# Fitting a nanobody to a DRBM domain-containing protein

The surface this nanobody covers combines an exposed strand, a largely hydrophobic helix face and an acidic tail. It belongs to a DRBM domain-containing protein from Candolleomyces.

Target sequence: MSDSTRDYIQMVHNQVAGSQWEHLPNRGSNLHAVRLLVNGVEQGRATATRRNTAKKIIAYAYLRGLGWVPRDEEMES

Starting nanobody: EVQLVESGGGTVQPGGSLRLSCEVSGTIVTTQLMGWDRQAPGKQRELVATISRGGSTDYADSVKGRFAISRDKDKNTVYLEMNNLKPEDTAVYYCDVKYRHRDILVTLSSWGQGTQVTVSS

Backbone model:
């Protein structure tokens, strides 16, 4: 329905050792820029009108790429 | 870990052509978008072209009709054919894995060194 039943941001926090979120400068824009680091290595970045939306999508893409979560129709529509 | 290797850059005269290649190693690229971005000195990184696993393409207005993105469906390799090159196309070109959700484009594993394209008159 509106949201997935999974909290991908929390899953990264709980299950991915060394994970860290970094907010990036995006001056001259109303969009928020965020990246995910794992042990200092960037795994993904995005810009979005809402910071948590960017984080959720990065987290899903990362976990999906590891095969740790099933395909989520809401995240892939 | 996902690794990206861009190649095919060089220096050409206006009106010239180049073909860029991107080899991607890793498991996730077959289900996602791949694309090319570019960054000229002093400018923000901008989207150039994307291609989906199914072959659907999209282009920035500034390159539409001149550039063609393609992929080898059996390999994680993406190409960018650049024709009728102009001085404003001068930039470092990066390929990357992308994930689109609605109007948000996520760039994954964009850690390549890029390949320099210089169009000089």
């Amino acid at each position: 329905m509106s949201d997935s039943t999974r909290d991908y941001i929390q899953m990264v926090h709980n299950q991915v050792a060394g994970s860290q979120w970094e907010h990036l400068p995006n001056r001259g824009s109303n969009l928020h820029a965020v990246r995910l680091l794992v042990n200092g290595v960037e795994q993904g970045r995005a810009t979005a009108t809402r910071r948590n939306t960017a984080k959720k999508i990065i987290a899903y893409a990362y976990l999906r790429g590891l095969g740790w979560v099933p395909r989520d129709e809401e995240m892939e529509s | 870990e996902v690794q990206l290797v861009e190649s095919g850059g060089g220096t050409v005269q206006p009106g010239g052509s180049l073909r860029l290649s991107c080899e991607v190693s890793g498991t996730i690229v077959t289900t996602q978008l791949m694309g090319w971005d570019r960054q000229a000195p002093g400018k923000q990184r901008e989207l150039v072209a994307t291609i989906s696993r199914g072959g659907s393409t999209d282009y920035a207005d500034s390159v539409k009709g001149r550039f063609a993105i393609s992929r080898d469906k059996d390999k994680n390799t993406v190409y960018l054919e650049m024709n009728n090159l102009k001085p404003e196309d001068t930039a470092v070109y990066y390929c990357d894995v992308k994930y689109r959700h609605r109007d948000i484009l996520v760039t994954l594993s964009s850690w390549g060194q890029g390949t320099q394209v210089t169009v000089s008159s």

The target's strand spans V41 to A48, the helix face T53 to G65, and the tail E74 to S77. Numbering is sequential along each chain, without an antibody scheme, and all substitutions are in the binder. Every structure and binding effect here is predicted by computation, not measured.

## Variant 1

What does Y to K at position 99, in CDR3, do?

Prediction: The modelled interface deteriorates, so the starting design remains the baseline, the best design so far. Binder Y99 rests against target I57, Y60, A61 and E76 and hydrogen-bonds to the M75 backbone. Lysine yields no reliable pose, perhaps because it brings charge into a mostly nonpolar site.

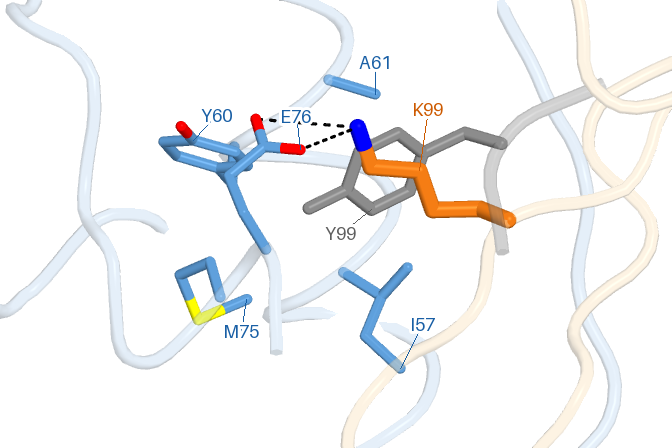
Y to K at position 99 (old side chain gray, new orange), with target I57, Y60 and A61 in blue. These views use one predicted model apiece and draw its polar contacts as dashes; the text goes by what most predictions agree on, which may be fewer bonds.

## Variant 2

How does CDR3 respond to Y to P at position 99, R to K at 102 and L to E at 105?

Prediction: The variant underperforms in silico and cannot be placed confidently. Binder R102 and L105 only graze the target in the baseline, making the lost ring a plausible but unproven cause.

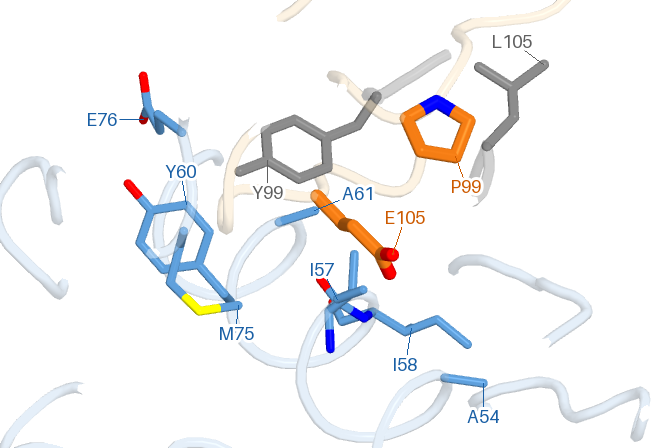
Substitutions to P99 and E105, overlaid on the earlier pose, with target I57, Y60 and A61.

## Variant 3

What about Y to F at position 99?

Prediction: The modelled interface improves, and F99 joins the baseline. The ring still meets target I57, Y60, A61 and E76, although the hydrogen bond to M75 disappears and binder I104 leaves target T53. The ring seems to matter more than the hydroxyl, which may be costly to bury.

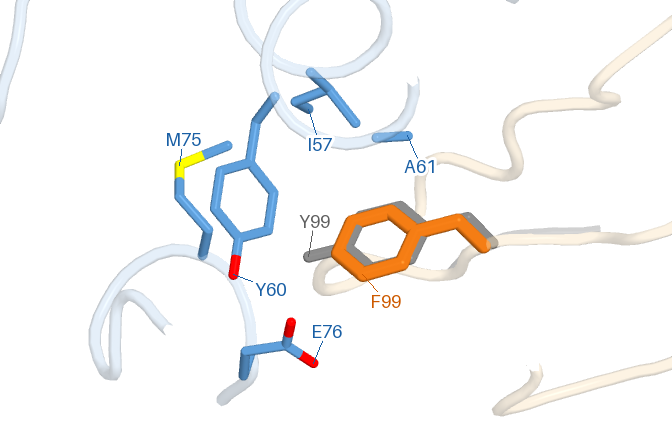
Y to F at position 99, with target I57, Y60 and M75.

## Variant 4

What follows from F to V at position 99, L to F at 105 and S to R at 110, all in CDR3?

Prediction: The modelled interface deteriorates sharply, with no dependable pose. The ring at 99 is gone, as is the serine that hydrogen-bonds to the target's E42 backbone, but their effects cannot be separated.

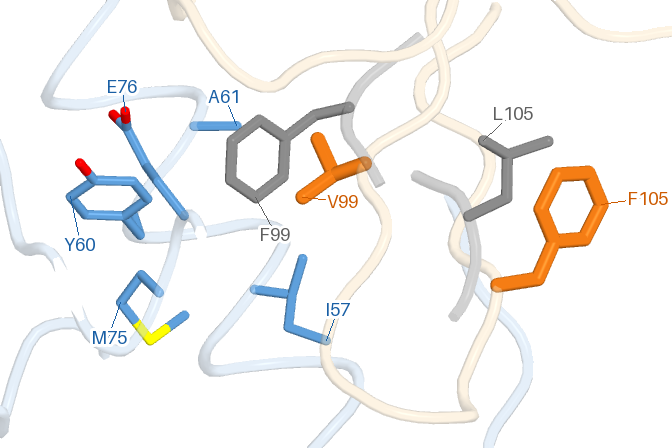
Substitutions to V99 and F105, with target I57, Y60 and A61.

## Variant 5

How does T to N at position 30 (CDR1) fare alongside L to T at 108 and S to D at 109 (CDR3)?

Prediction: The combination greatly underperforms in silico, and its placement is uncertain. In the baseline, these residues meet target R64, A61 and Q43, respectively. Threonine may cover A61 poorly, and aspartate may be repelled by target E42.

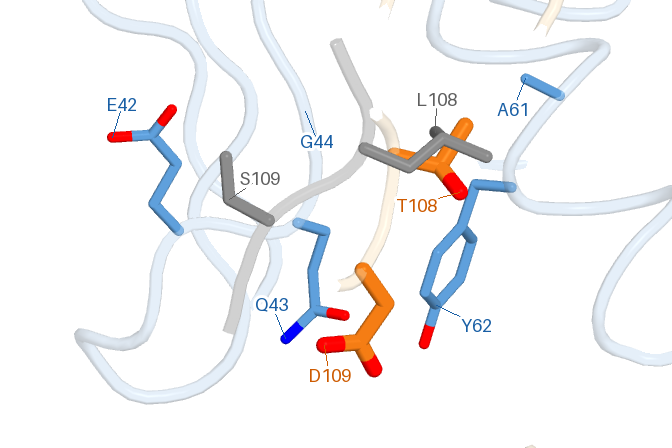
Substitutions to T108 and D109, with target E42, Q43 and A61.

## Variant 6

Does I to L at position 104, in CDR3, matter?

Prediction: Yes, the modelled interface deteriorates greatly, and no trustworthy pose emerges. Binder I104 lies against target A48 and I57, bridging strand and helix. Leucine has the same size but branches differently, suggesting that shape counts here.

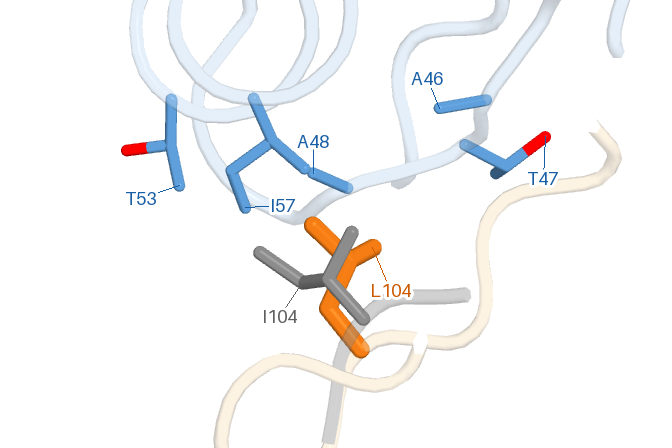
I to L at position 104, with target A48 and I57.

## Variant 7

What is the effect of H to I at position 101, in CDR3?

Prediction: This variant underperforms in silico. Binder H101 touches target I57 and M75 and hydrogen-bonds to the M75 backbone. Isoleucine reaches I57 and Y60 but cannot form that bond. Binder F99 also trades target I57, Y60 and E76 for R64, and new contacts from binder R102 and V106 apparently fail to compensate.

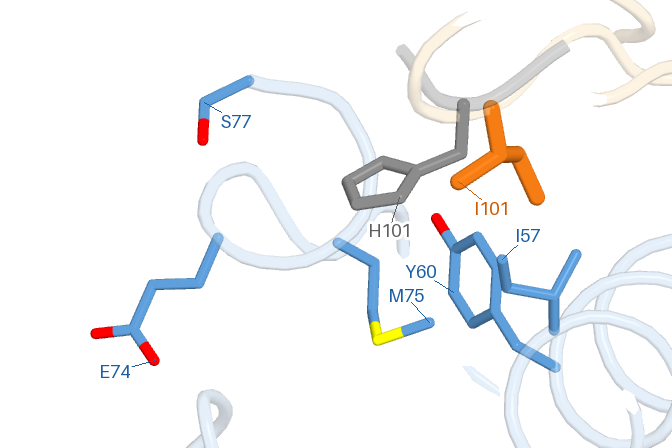
H to I at position 101, with target I57, Y60 and M75.

## Variant 8

What happens with H to F at position 101, R to G at 102 and I to V at 104?

Prediction: The modelled interface deteriorates severely. Without a reliable pose, explanations are tentative: phenylalanine cannot hydrogen-bond to target M75 as histidine does, glycine may loosen the loop, and valine offers target A48 and I57 less surface.

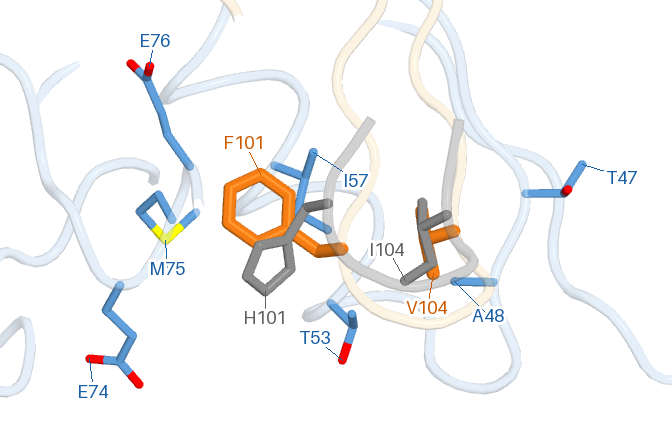
Substitutions to F101 and V104, with target A48, I57 and M75.

## Variant 9

How does a charge reversal, R to E at position 102, fare?

Prediction: It underperforms in silico. Arginine brushes target S77, whereas glutamate finds no lasting partner, though binder I104 regains target T53. These contacts explain little, but repulsion from the acidic tail is plausible.

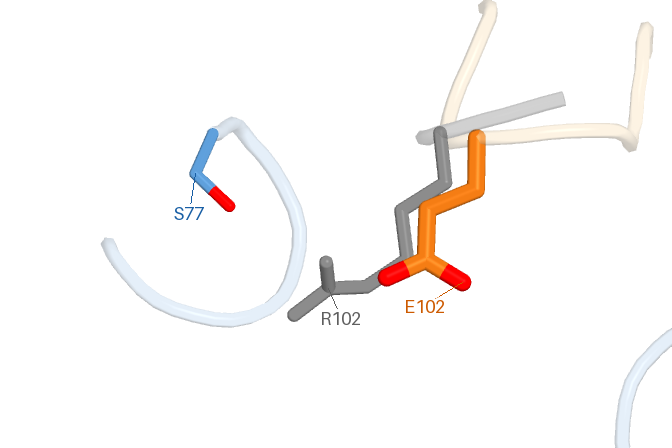
R to E at position 102, with target S77.

## Variant 10

What does S to W at position 109 do?

Prediction: The variant outperforms the baseline in silico and replaces it. Tryptophan keeps the backbone pairing with target Q43, adds another hydrogen bond to it, and lies against Q43, Y62, G65 and L66. Binder V29 gains a backbone hydrogen bond with target G65. The large ring probably helps by covering surface beyond serine's reach.

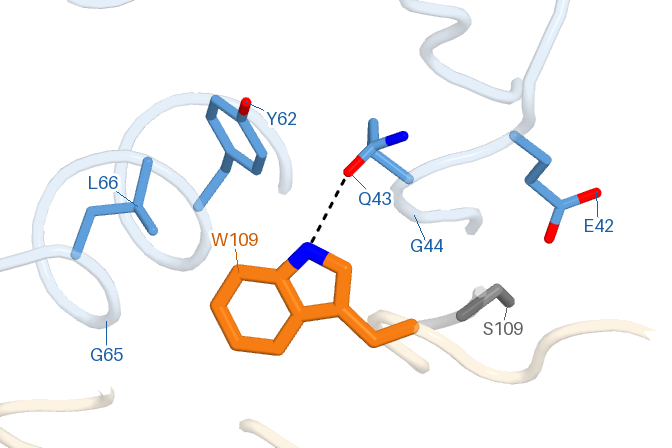
S to W at position 109, with target Q43, Y62, G65 and L66.

## Variant 11

How does H to M at position 101 compare?

Prediction: The modelled interface deteriorates sharply, leaving the pose unresolved. Like isoleucine, methionine has no side-chain donor for the target's M75 backbone, which supports a role for histidine's hydrogen bond.

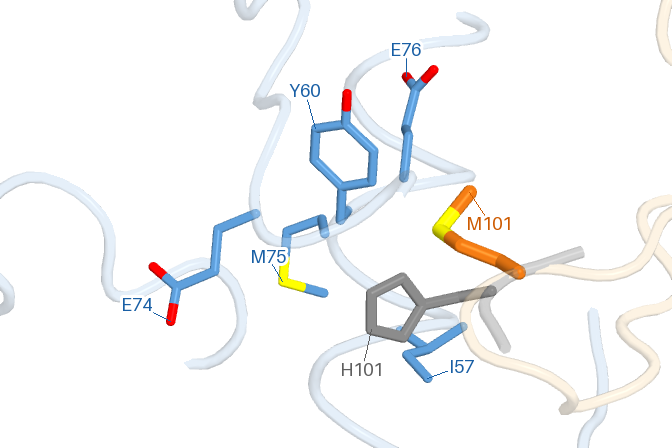
H to M at position 101, with target I57 and M75.

## Variant 12

What comes of Q to F at position 32 (CDR1), R to H at 102 and W to R at 109?

Prediction: The modelled interface improves, and all three enter the baseline. Position 32 exchanges a hydrogen bond to target E76 for contact with A61 and R64, while binder T31 takes up bonding to E76. Binder H102 only skims target S77.

Binder R109 keeps the backbone pairing with target Q43 and reaches V41, giving up tryptophan's helix contacts. Binder V29 moves from target G65 to R64, and binder L108 loses target Y62. Aromatic cover from F32 may offset these losses, but no substitution earns individual credit.

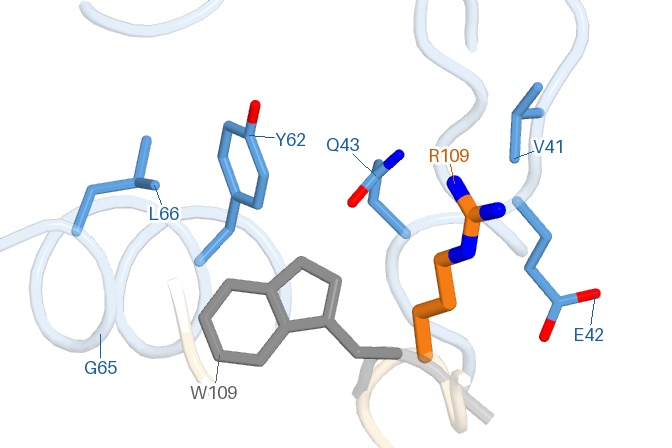
W to R at position 109, with target V41, Q43 and Y62.

## Variant 13

What about T to K at position 31, in CDR1?

Prediction: Lysine underperforms threonine in silico. It still touches target E76 but loses the hydrogen bond and forms no salt bridge, while binder F32 gains target G65. A short, well-placed hydroxyl seems more useful than opposite charge alone.

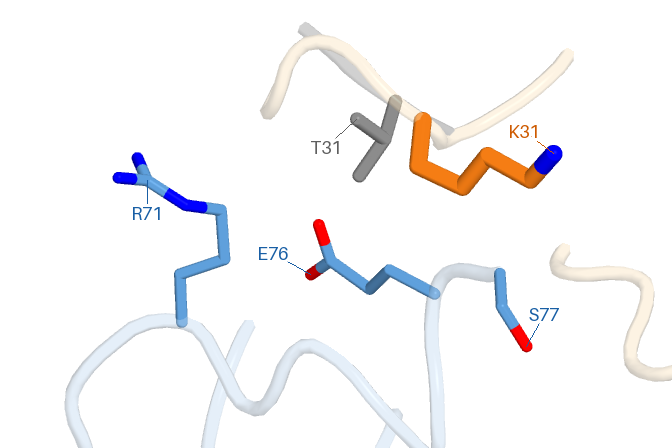
T to K at position 31, with target R71 and E76.

## Variant 14

How do F to W at position 32, L to N at 108 and R to K at 109 fare together?

Prediction: The modelled interface deteriorates greatly. Tryptophan retains target A61 and R64, but asparagine only grazes A61, and lysine loses V41 and the backbone pairing with Q43. Binder T31 also sits less closely against target E76. Loosening at positions 108 and 109 is a likely contributor.

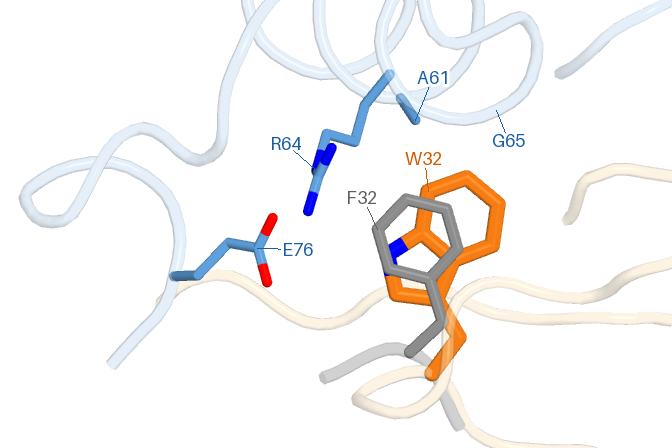
F to W at position 32, with target A61 and R64.

## Variant 15

What does I to L at position 104 do on the present baseline?

Prediction: It underperforms in silico, though less severely than before. Leucine reaches the same target residues, A48 and I57, so the contacts do not explain the loss.

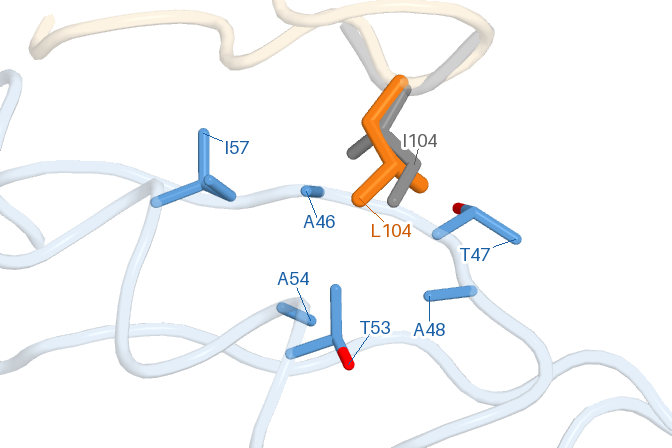
I to L at position 104, with target A48, T53 and I57.

## Variant 16

What results from V to I at position 29 (CDR1), with T to I at 107 and R to A at 109 (CDR3)?

Prediction: In silico, the variant underperforms by a wide margin. Backbone bonds to target R45 and Q43 survive, but position 29 loses target R64 and position 109 trades target V41 for E42. Backbone pairing alone appears insufficient.

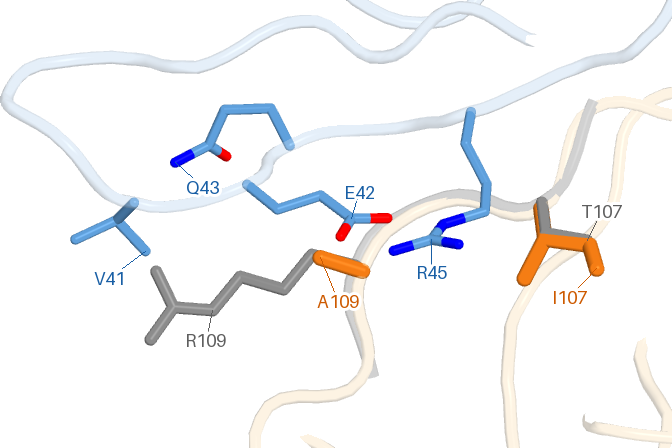
Substitutions to I107 and A109, with target V41, Q43 and R45.

## Variant 17

What about T to Y at position 31, H to R at 101 and L to S at 108?

Prediction: The modelled interface deteriorates steeply, with no credible pose. The side chains engaging target E76, M75 and A61 all change at once, so blame cannot be assigned.

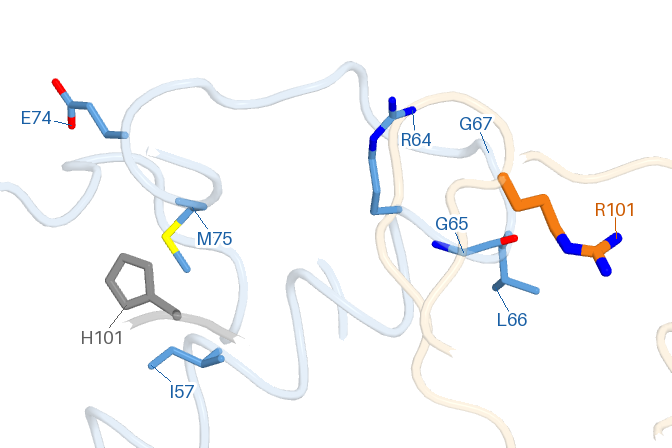
H to R at position 101, overlaid on the earlier pose, with target I57 and M75.

## Variant 18

How does T to E at position 31 fare?

Prediction: Glutamate underperforms in silico. It gains a salt bridge with target R64 and a hydrogen bond to Y60, but loses the bond to E76 and puts negative charge beside it. As with lysine, losing threonine's bond may be the cost, here compounded by repulsion.

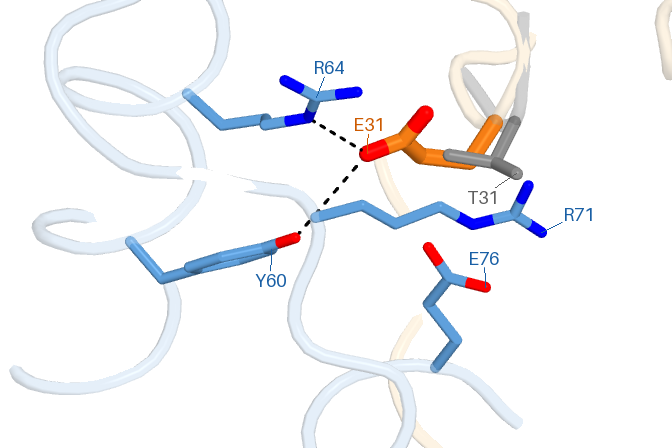
T to E at position 31, with target Y60, R64 and E76.

## What this target wants from a binder

The best design is variant 12, which far outperforms the start in silico and has a confidently predicted interface. It carries Q to F at position 32, Y to F at 99, R to H at 102 and S to R at 109.

Final sequence: EVQLVESGGGTVQPGGSLRLSCEVSGTIVTTFLMGWDRQAPGKQRELVATISRGGSTDYADSVKGRFAISRDKDKNTVYLEMNNLKPEDTAVYYCDVKFRHHDILVTLRSWGQGTQVTVSS

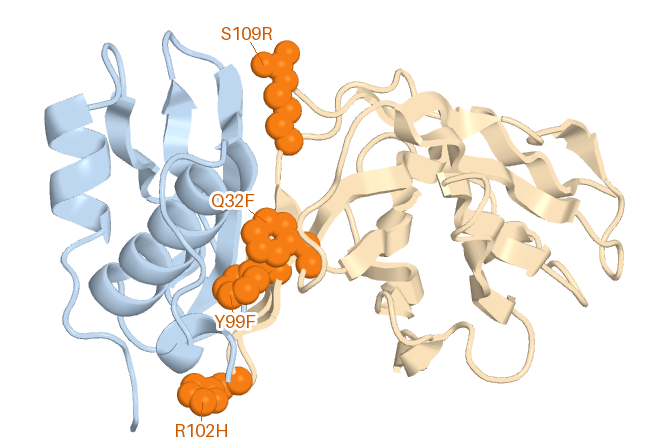
The final complex, with the target pale blue, the binder pale orange and side chains that differ from the start as orange spheres.

Over the target's helix, the predictions favor hydrophobic cover around I57 and A61. Single substitutions support binder F99 and I104, which the best design accompanies with F32, V106 and L108.

Along the strand, binder positions 107 and 109 pair with the backbones of target R45 and Q43. Position 109 accommodates a large side chain: tryptophan helps alone, and arginine appears in the best combination. At the tail, the predictions favor well-placed hydrogen bonds, from binder T31 to target E76 and from binder H101 to the target's M75 backbone.

The predictions argue against removing the ring at 99, replacing H101 with a nonpolar residue, and placing leucine at 104, lysine or glutamate at 31, or glutamate at 102. Polar residues at 108 also look unfavorable, although they appear only alongside other substitutions.